Student: Which surface of the target does this nanobody cover?

Tutor: A largely acidic patch on a bacterial acyl carrier protein, centred on a helix near the C-terminus and the loop before it. None of these binders has been made or assayed; structures and outcomes alike are computed.

Student: Here is the target: MNAKTPPPTDEELLQGIAEVARQHLDFDGELTMDTPLIEAMKLDSLRLLTLVVELEDRFLVCLEEGDEDGVETVGDLVAVLRSRLA

And the starting nanobody, numbered sequentially: QVQLVESGGGLVQAEGSLRLSCLVSGDISNVYYIGWYRQAPGKQREFVARIFSDGGISYADSVRGRFTISKDNSKKTLYLQMGSLQPEDTAVYYCRLLSGGSYWGQGTQVTVSS

Backbone model:
Amino acid sequence: MNAKTPPPTDEELLQGIAEVARQHLDFDGELTMDTPLIEAMKLDSLRLLTLVVELEDRFLVCLEEGDEDGVETVGDLVAVLRSRLA
Amino acid sequence: QVQLVESGGGLVQAEGSLRLSCLVSGDISNVYYIGWYRQAPGKQREFVARIFSDGGISYADSVRGRFTISKDNSKKTLYLQMGSLQPEDTAVYYCRLLSGGSYWGQGTQVTVSS
């Protein structure tokens, strides 16, 4: 029997994204829900994969192929994570 | 595929109210959120409000308390109720759907006169 835990808040997800970016992508700037991911974190294909893998580990979720499509901002990424945690 | 059509824009005096609608048509699956953005003349497009797939709602700080986002799934329509409008709210308002791709409407003009 598994107890349900409440889903992370937007702030918890944002903080987790910031921590992963700091630890694995050397990013130390500010993040808001509107922050453009590619420009802010200097993402290329490898850095994006790193971000995804580390977020999956941090939040214990599995992202499916194509979940990254159309994601432009931190808020978009938060929305994808929320969908998989729900 | 997916089409988004905004309506309800217009000219309104400061402190007035306006309701925008966004009709969604086409095959929609794996929705992450649906929401509103706006672009004022000479500025970059900015986030206004969104409804996440789990029903959660987020607002930009500049509109919190004045705007209300809602949806009617039976009518496939997203709404933005805008109150206490100010000249700074003048912009083209766009509906956006994130669902394994990014879809935008053509926009509807909102003009707030003082």
């Amino acid at each position: 029997m598994n107890a349900k835990t409440p889903p992370p808040t937007d702030e918890e997800l944002l903080q987790g994204i910031a921590e992963v970016a700091r630890q694995h992508l050397d990013f130390d700037g500010e993040l808001t829900m509107d922050t453009p991911l590619i420009e802010a974190m200097k993402l290329d294909s490898l850095r994006l994969l790193t971000l995804v893998v580390e977020l999956e580990d941090r939040f214990l979720v599995c992202l499916e192929e194509g979940d990254e499509d159309g994601v432009e901002t931190v808020g978009d990424l938060v929305a994808v994570l929320r969908s998989r945690l729900a | 595929q997916v089409q988004l059509v905004e309506s309800g824009g217009g000219l309104v005096q400061a402190e007035g109210s306006l309701r925008l609608s966004c009709l969604v048509s086409g095959d929609i699956s794996n929705v992450y959120y649906i929401g509103w953005y706006r672009q004022a003349p000479g500025k970059q497009r900015e986030f206004v409000a969104r409804i996440f797939s789990d029903g959660g709602i987020s607002y930009a700080d500049s509109v919190r308390g004045r705007f209300t986002i809602s949806k009617d799934n039976s009518k496939k329509t997203l709404y933005l109720q805008m109150g206490s409008l100010q000249p700074e709210d003048t912009a083209v308002y766009y509906c956006r759907l994130l669902s394994g791709g990014s879809y935008w409407g053509q926009g509807t003009q909102v003009t707030v006169s003082s």

Each mutant is compared with the parent, the best design so far. Would I regret ordering Gly56→Ser + Ile57→Thr?

Tutor: Probably; predicted binding gets worse. In the binder's CDR2, Gly56 only grazes target Arg82 and Ile57 has no steady contact. The mutant has no reliable placement, which such sparse contacts don't explain.

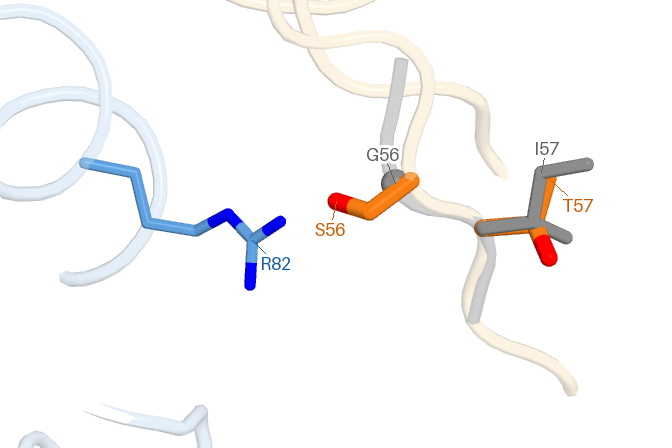
Gly56→Ser + Ile57→Thr overlaid on the parent's pose near Arg82, with old side chains gray, new ones orange and target residues blue. Dashes in these pictures mark polar contacts in a single prediction; the text goes by what most predictions agree on, which may be fewer bonds.

Student: Does Tyr33→Arg + Arg96→Phe lose or gain affinity?

Tutor: It is predicted to lose affinity, and its pose is uncertain. Tyr33 in CDR1 hydrogen-bonds to target Asp76, while Arg96 in CDR3 salt-bridges it and bonds to the target's Gly70 backbone. Phenylalanine can do neither job, though the blame can't be divided.

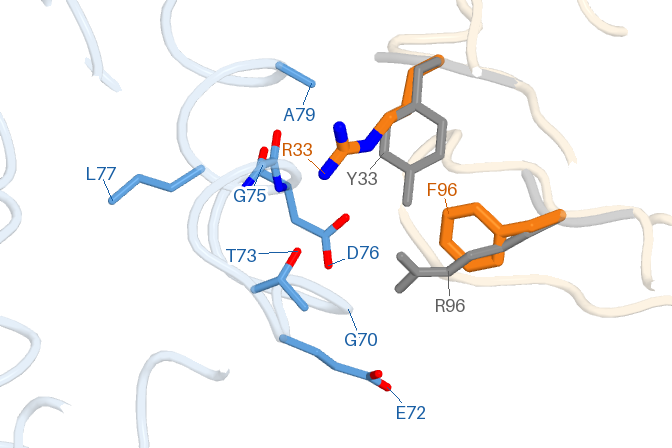
Tyr33→Arg + Arg96→Phe on the parent's pose, near target Gly70, Asp76 and Ala79.

Student: Does Gly100→His weaken or strengthen the association?

Tutor: It strengthens it in the model. This CDR3 glycine merely brushes target Gly66 and Asp69. Histidine rests against Gly66 and hydrogen-bonds to Asp67, plausibly by adding a donor beside an acidic loop. This becomes the parent.

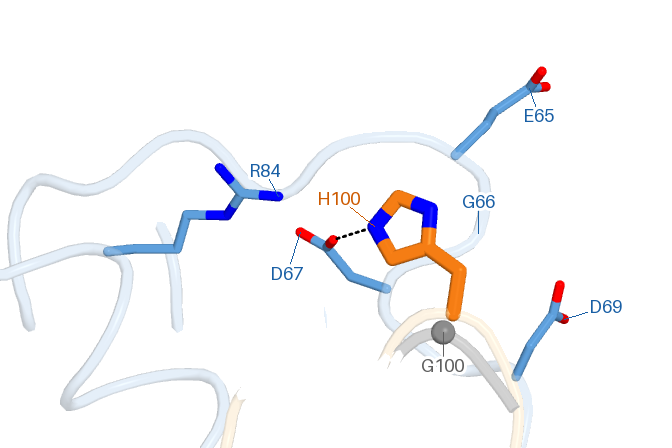
Gly100→His beside target Gly66, Asp67 and Asp69.

Student: Is Arg96→Asp expected to increase affinity?

Tutor: No, a large decrease is expected, with no convincing pose. Aspartate gives up arginine's bonds to target Gly70 and Asp76, and would probably repel the latter.

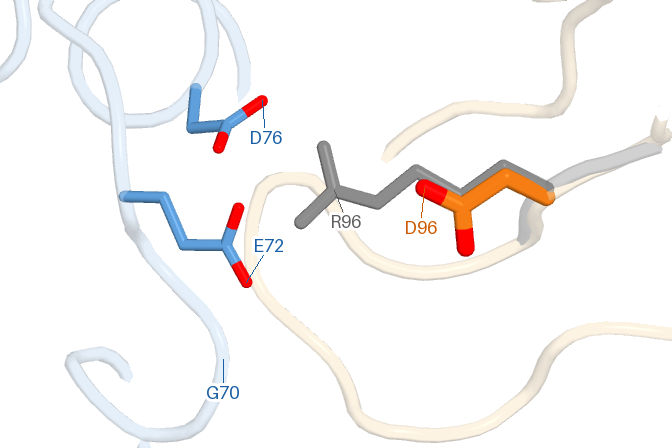
Arg96→Asp on the parent's pose, near target Gly70, Glu72 and Asp76.

Student: How would you describe the impact of Arg96→Ser + Leu98→Val?

Tutor: Strongly negative, by prediction, and the placement is unreliable. The binder's Leu98 lies against target Gly70 and Asp76, the same residues Arg96 holds. Shortening both side chains may leave that patch out of reach.

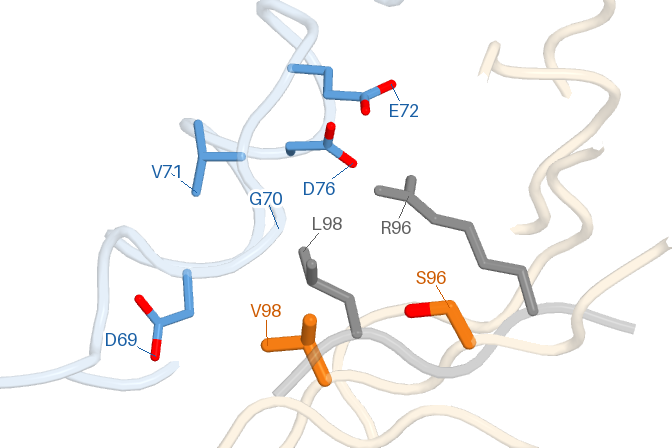
Arg96→Ser + Leu98→Val near target Gly70 and Asp76.

Student: Is Phe52→Gln an order I'd regret?

Tutor: Probably; modelled binding is far worse. This CDR2 ring sits against target Ala79 and Arg82. Flexible, polar glutamine yields no dependable pose, suggesting that the broad aromatic face matters.

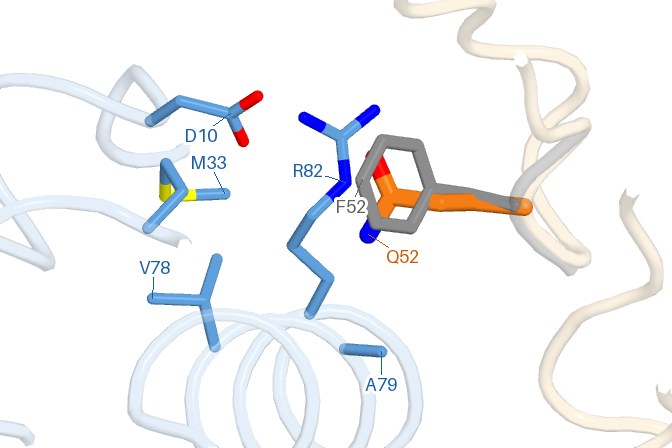
Phe52→Gln on the parent's pose, near target Ala79 and Arg82.

Student: Is affinity lost or gained with Asp54→Leu + Gly101→Leu?

Tutor: The prediction is a large loss, without a settled pose. Leucine cannot keep the salt bridge from Asp54 in CDR2 to target Arg82. Gly101 in CDR3 makes a backbone-to-backbone hydrogen bond with target Asp69, which added bulk might disturb. Either edit could be responsible.

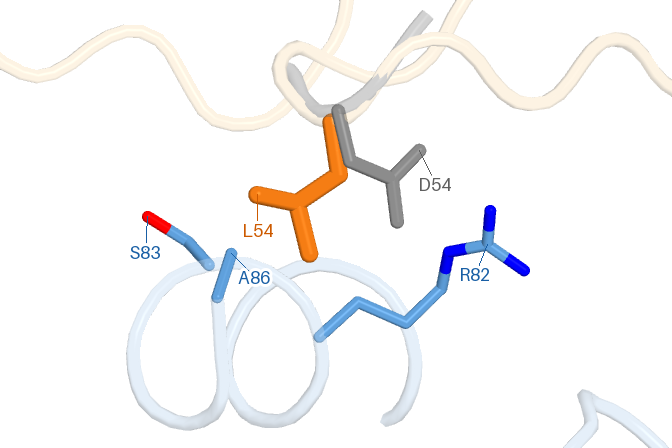
Asp54→Leu on the parent's pose, near target Arg82 and Ser83.

Student: Does Gly101→Ile alone weaken or strengthen binding?

Tutor: It greatly weakens predicted binding, leaving the pose in doubt. Approaching target Asp69 backbone to backbone may require glycine's small size or flexibility, which branched isoleucine lacks.

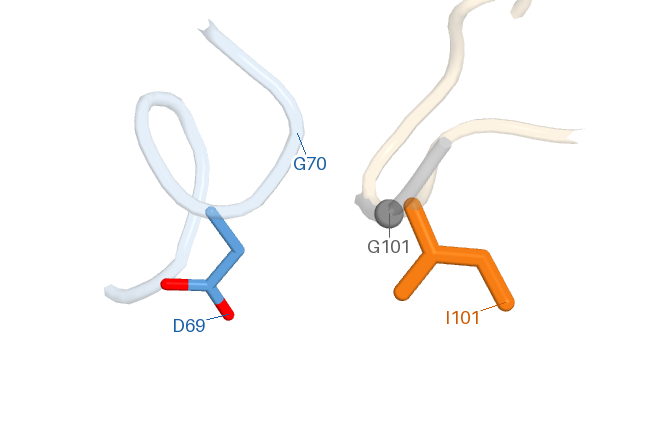
Gly101→Ile beside target Asp69 and Gly70.

Student: Should Ser99→Glu increase affinity?

Tutor: No, little change is expected. This CDR3 serine only skims target Asp69, and glutamate finds no steady partner. The binder's Tyr32 loses packing against Asp67 and Ala79, apparently at little cost. The parent stays.

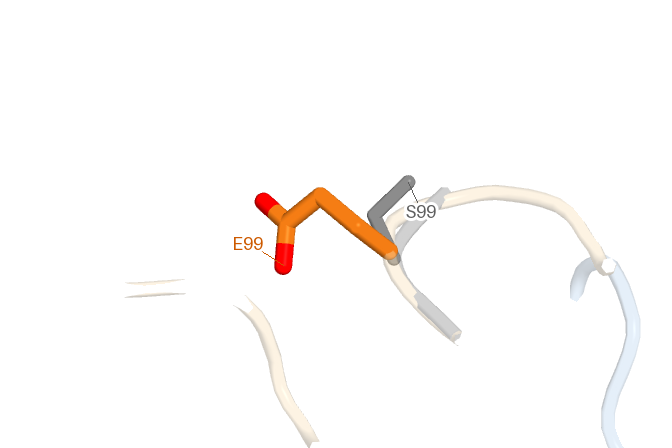
Ser99→Glu, with no target residue close enough to draw.

Student: What is the impact of Phe52→Arg + Gly101→Val?

Tutor: Very negative, the model says, with no trustworthy pose. Arginine replaces the ring on target Ala79 and Arg82, bringing like charges together, while valine may crowd the approach to Asp69. Their effects can't be separated.

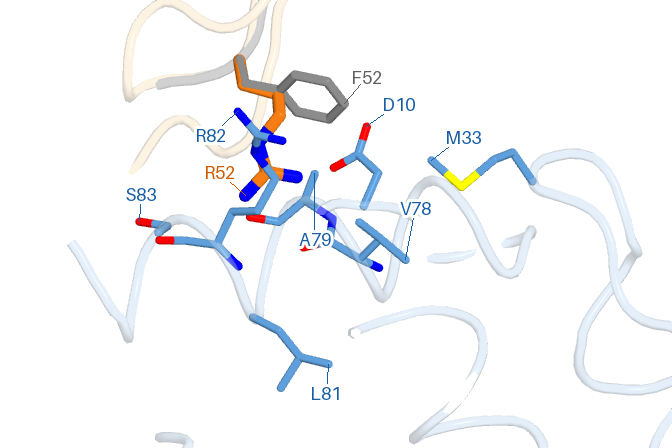
Phe52→Arg on the parent's pose, near target Ala79 and Arg82.

Student: Would I regret Tyr32→Arg?

Tutor: Probably; computed binding falls sharply. This CDR1 tyrosine hydrogen-bonds to target Asp67 and covers Ala79, Val80 and Ser83. Arginine gives no clear pose, so a positive charge near Asp67 seems insufficient by itself.

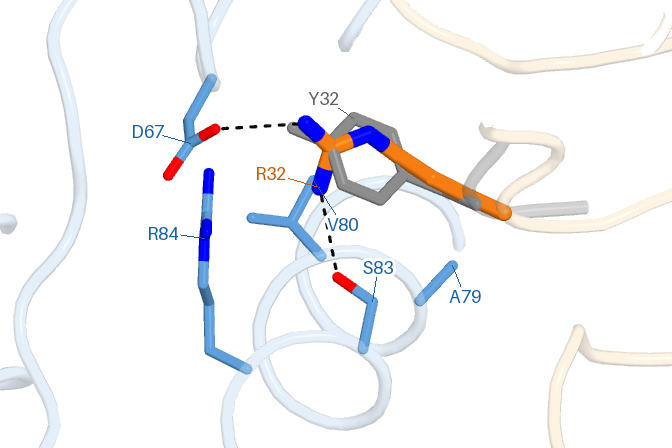
Tyr32→Arg near target Asp67, Val80 and Arg84.

Student: Does Phe52→Tyr lose or gain affinity?

Tutor: It gains predicted affinity and becomes the parent. The ring stays on target Ala79 and Arg82, and now also touches and hydrogen-bonds to Asp10. The binder's Ser58 bonds to Asp10 too. The likely advantage is adding a hydroxyl while keeping the aromatic face.

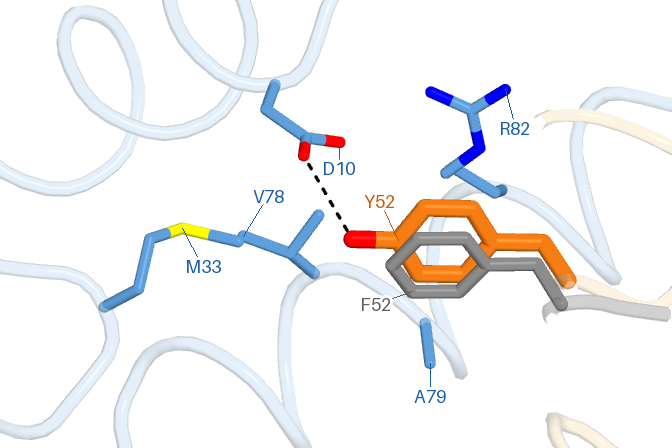
Phe52→Tyr beside target Asp10, Ala79 and Arg82.

Student: Does Tyr32→Lys + Tyr33→Phe weaken or strengthen the association?

Tutor: It strengthens the modelled association, and both edits carry forward. The tyrosines' hydrogen bonds to target Asp67 and Asp76 go, as does Gly101's to Asp69. Lys32 still lies against Ala79 and Val80, and Phe33 against Ala79. Meanwhile the binder's framework Phe47 and CDR2 Arg50 meet target Met33, and Phe47 makes a backbone hydrogen bond with Asp34. That new patch may outweigh the losses, but neither edit can be credited alone.

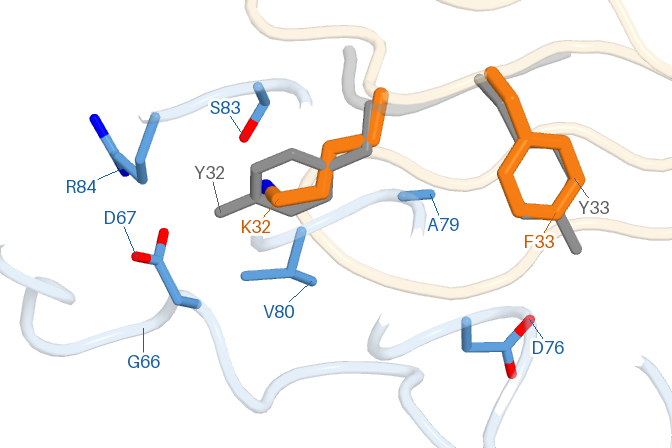
Tyr32→Lys + Tyr33→Phe near target Asp67, Asp76, Ala79 and Val80.

Student: Is Ser58→Thr expected to raise affinity?

Tutor: No, a decrease is expected. Both residues hydrogen-bond from CDR2 to target Asp10, so the contacts don't explain it.

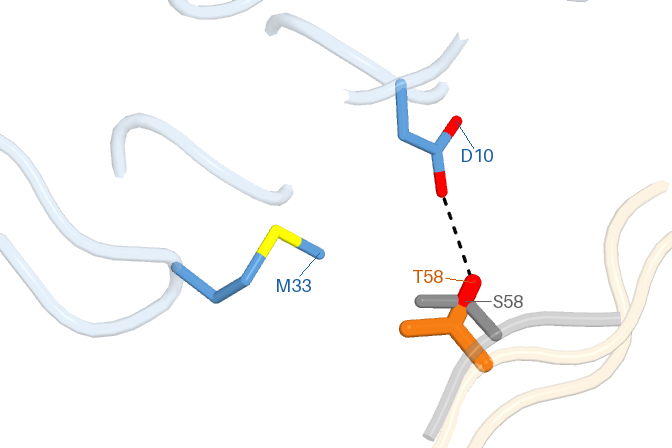
Ser58→Thr near target Asp10 and Met33.

Student: How would you describe the effect of Arg96→Asn?

Tutor: Strongly negative, in the prediction. Arginine's bonds to target Gly70 and Asp76 vanish, and asparagine makes no lasting contact. Polarity apparently cannot substitute for length and positive charge.

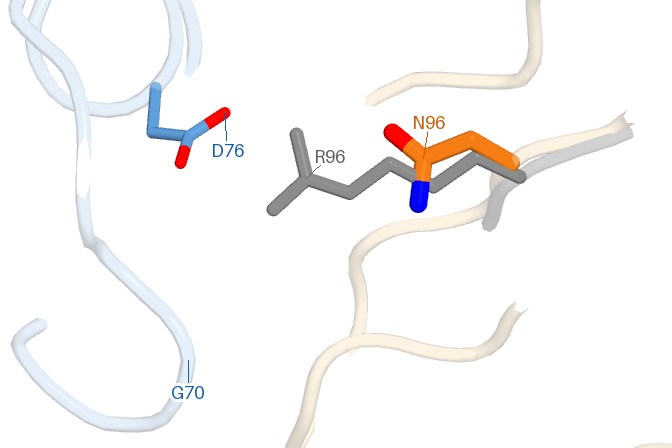
Arg96→Asn near target Gly70 and Asp76.

Student: Would I regret ordering Ile57→Leu + His100→Asn?

Tutor: No, predicted binding improves, making this the parent. Neither residue at binder position 57 holds the target, and His100 by now only brushes Asp69, as does asparagine. The binder's Lys32 gains packing on target Ser83, but the contacts say little about why the pair helps.

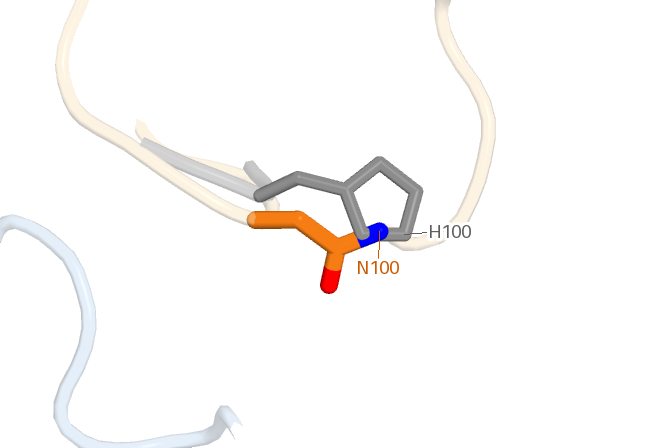
His100→Asn, with no target residue close enough to draw.

Student: Does Phe33→Asn lose or gain affinity?

Tutor: A large loss is predicted. Asparagine still touches target Ala79, and Gly101 regains its bond to Asp69, but the binder's Phe47 and Arg50 let go of the Met33–Asp34 patch. The ring may help seat the binder so that they can reach it.

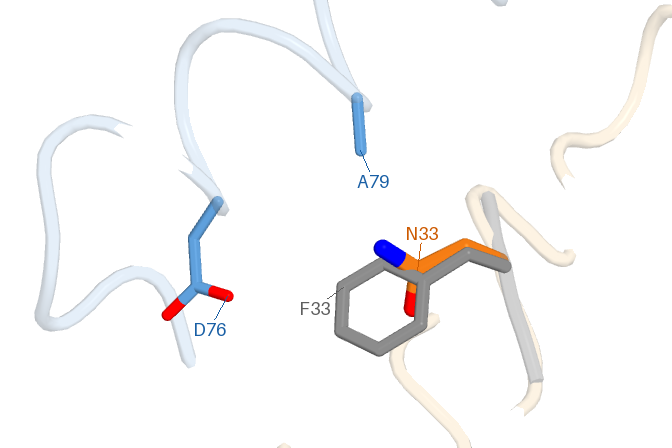
Phe33→Asn near target Asp76 and Ala79.

Student: Which design comes out best overall?

Tutor: The one carrying Tyr32→Lys + Tyr33→Phe + Phe52→Tyr + Ile57→Leu + Gly100→Asn. Its predicted binding is far better than the starting nanobody's, with a confidently modelled interface.

Its sequence is: QVQLVESGGGLVQAEGSLRLSCLVSGDISNVKFIGWYRQAPGKQREFVARIYSDGGLSYADSVRGRFTISKDNSKKTLYLQMGSLQPEDTAVYYCRLLSNGSYWGQGTQVTVSS

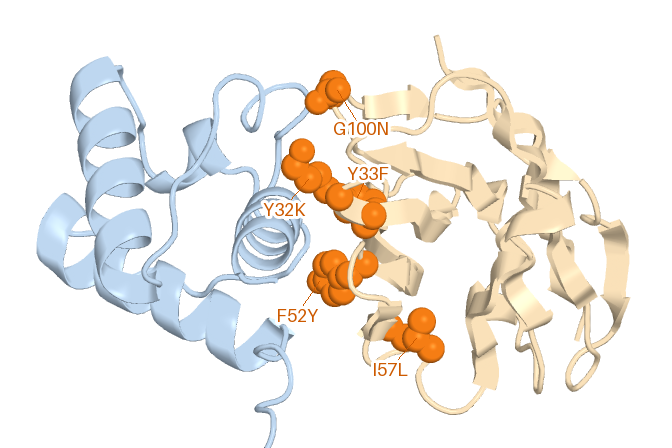
The whole final complex, with the target pale blue, the binder pale orange and side chains that differ from the start as orange spheres.

Student: So what does this target want from a binder?

Tutor: The predictions favor charged and hydrogen-bonding groups around an aromatic cover for target Ala79. On the binder, that means a ring at position 33 and tyrosine at 52, which also reaches target Asp10 alongside Ser58. Arg96 supplies a long, positive side chain for target Asp76 and the Gly70 backbone, with Leu98 packed beside it.

In the final model, the binder's Arg50 also pairs with Asp76, Asp54 pairs with Arg82, and Phe47 and Arg50 cover Met33. Lys32 salt-bridges target Asp67, though it sits near the like charge of Arg84.

The predictions argue against replacing Arg96, removing the rings at 33 or 52, or putting arginine at 32, threonine at 58 or a bulky side chain in place of Gly101.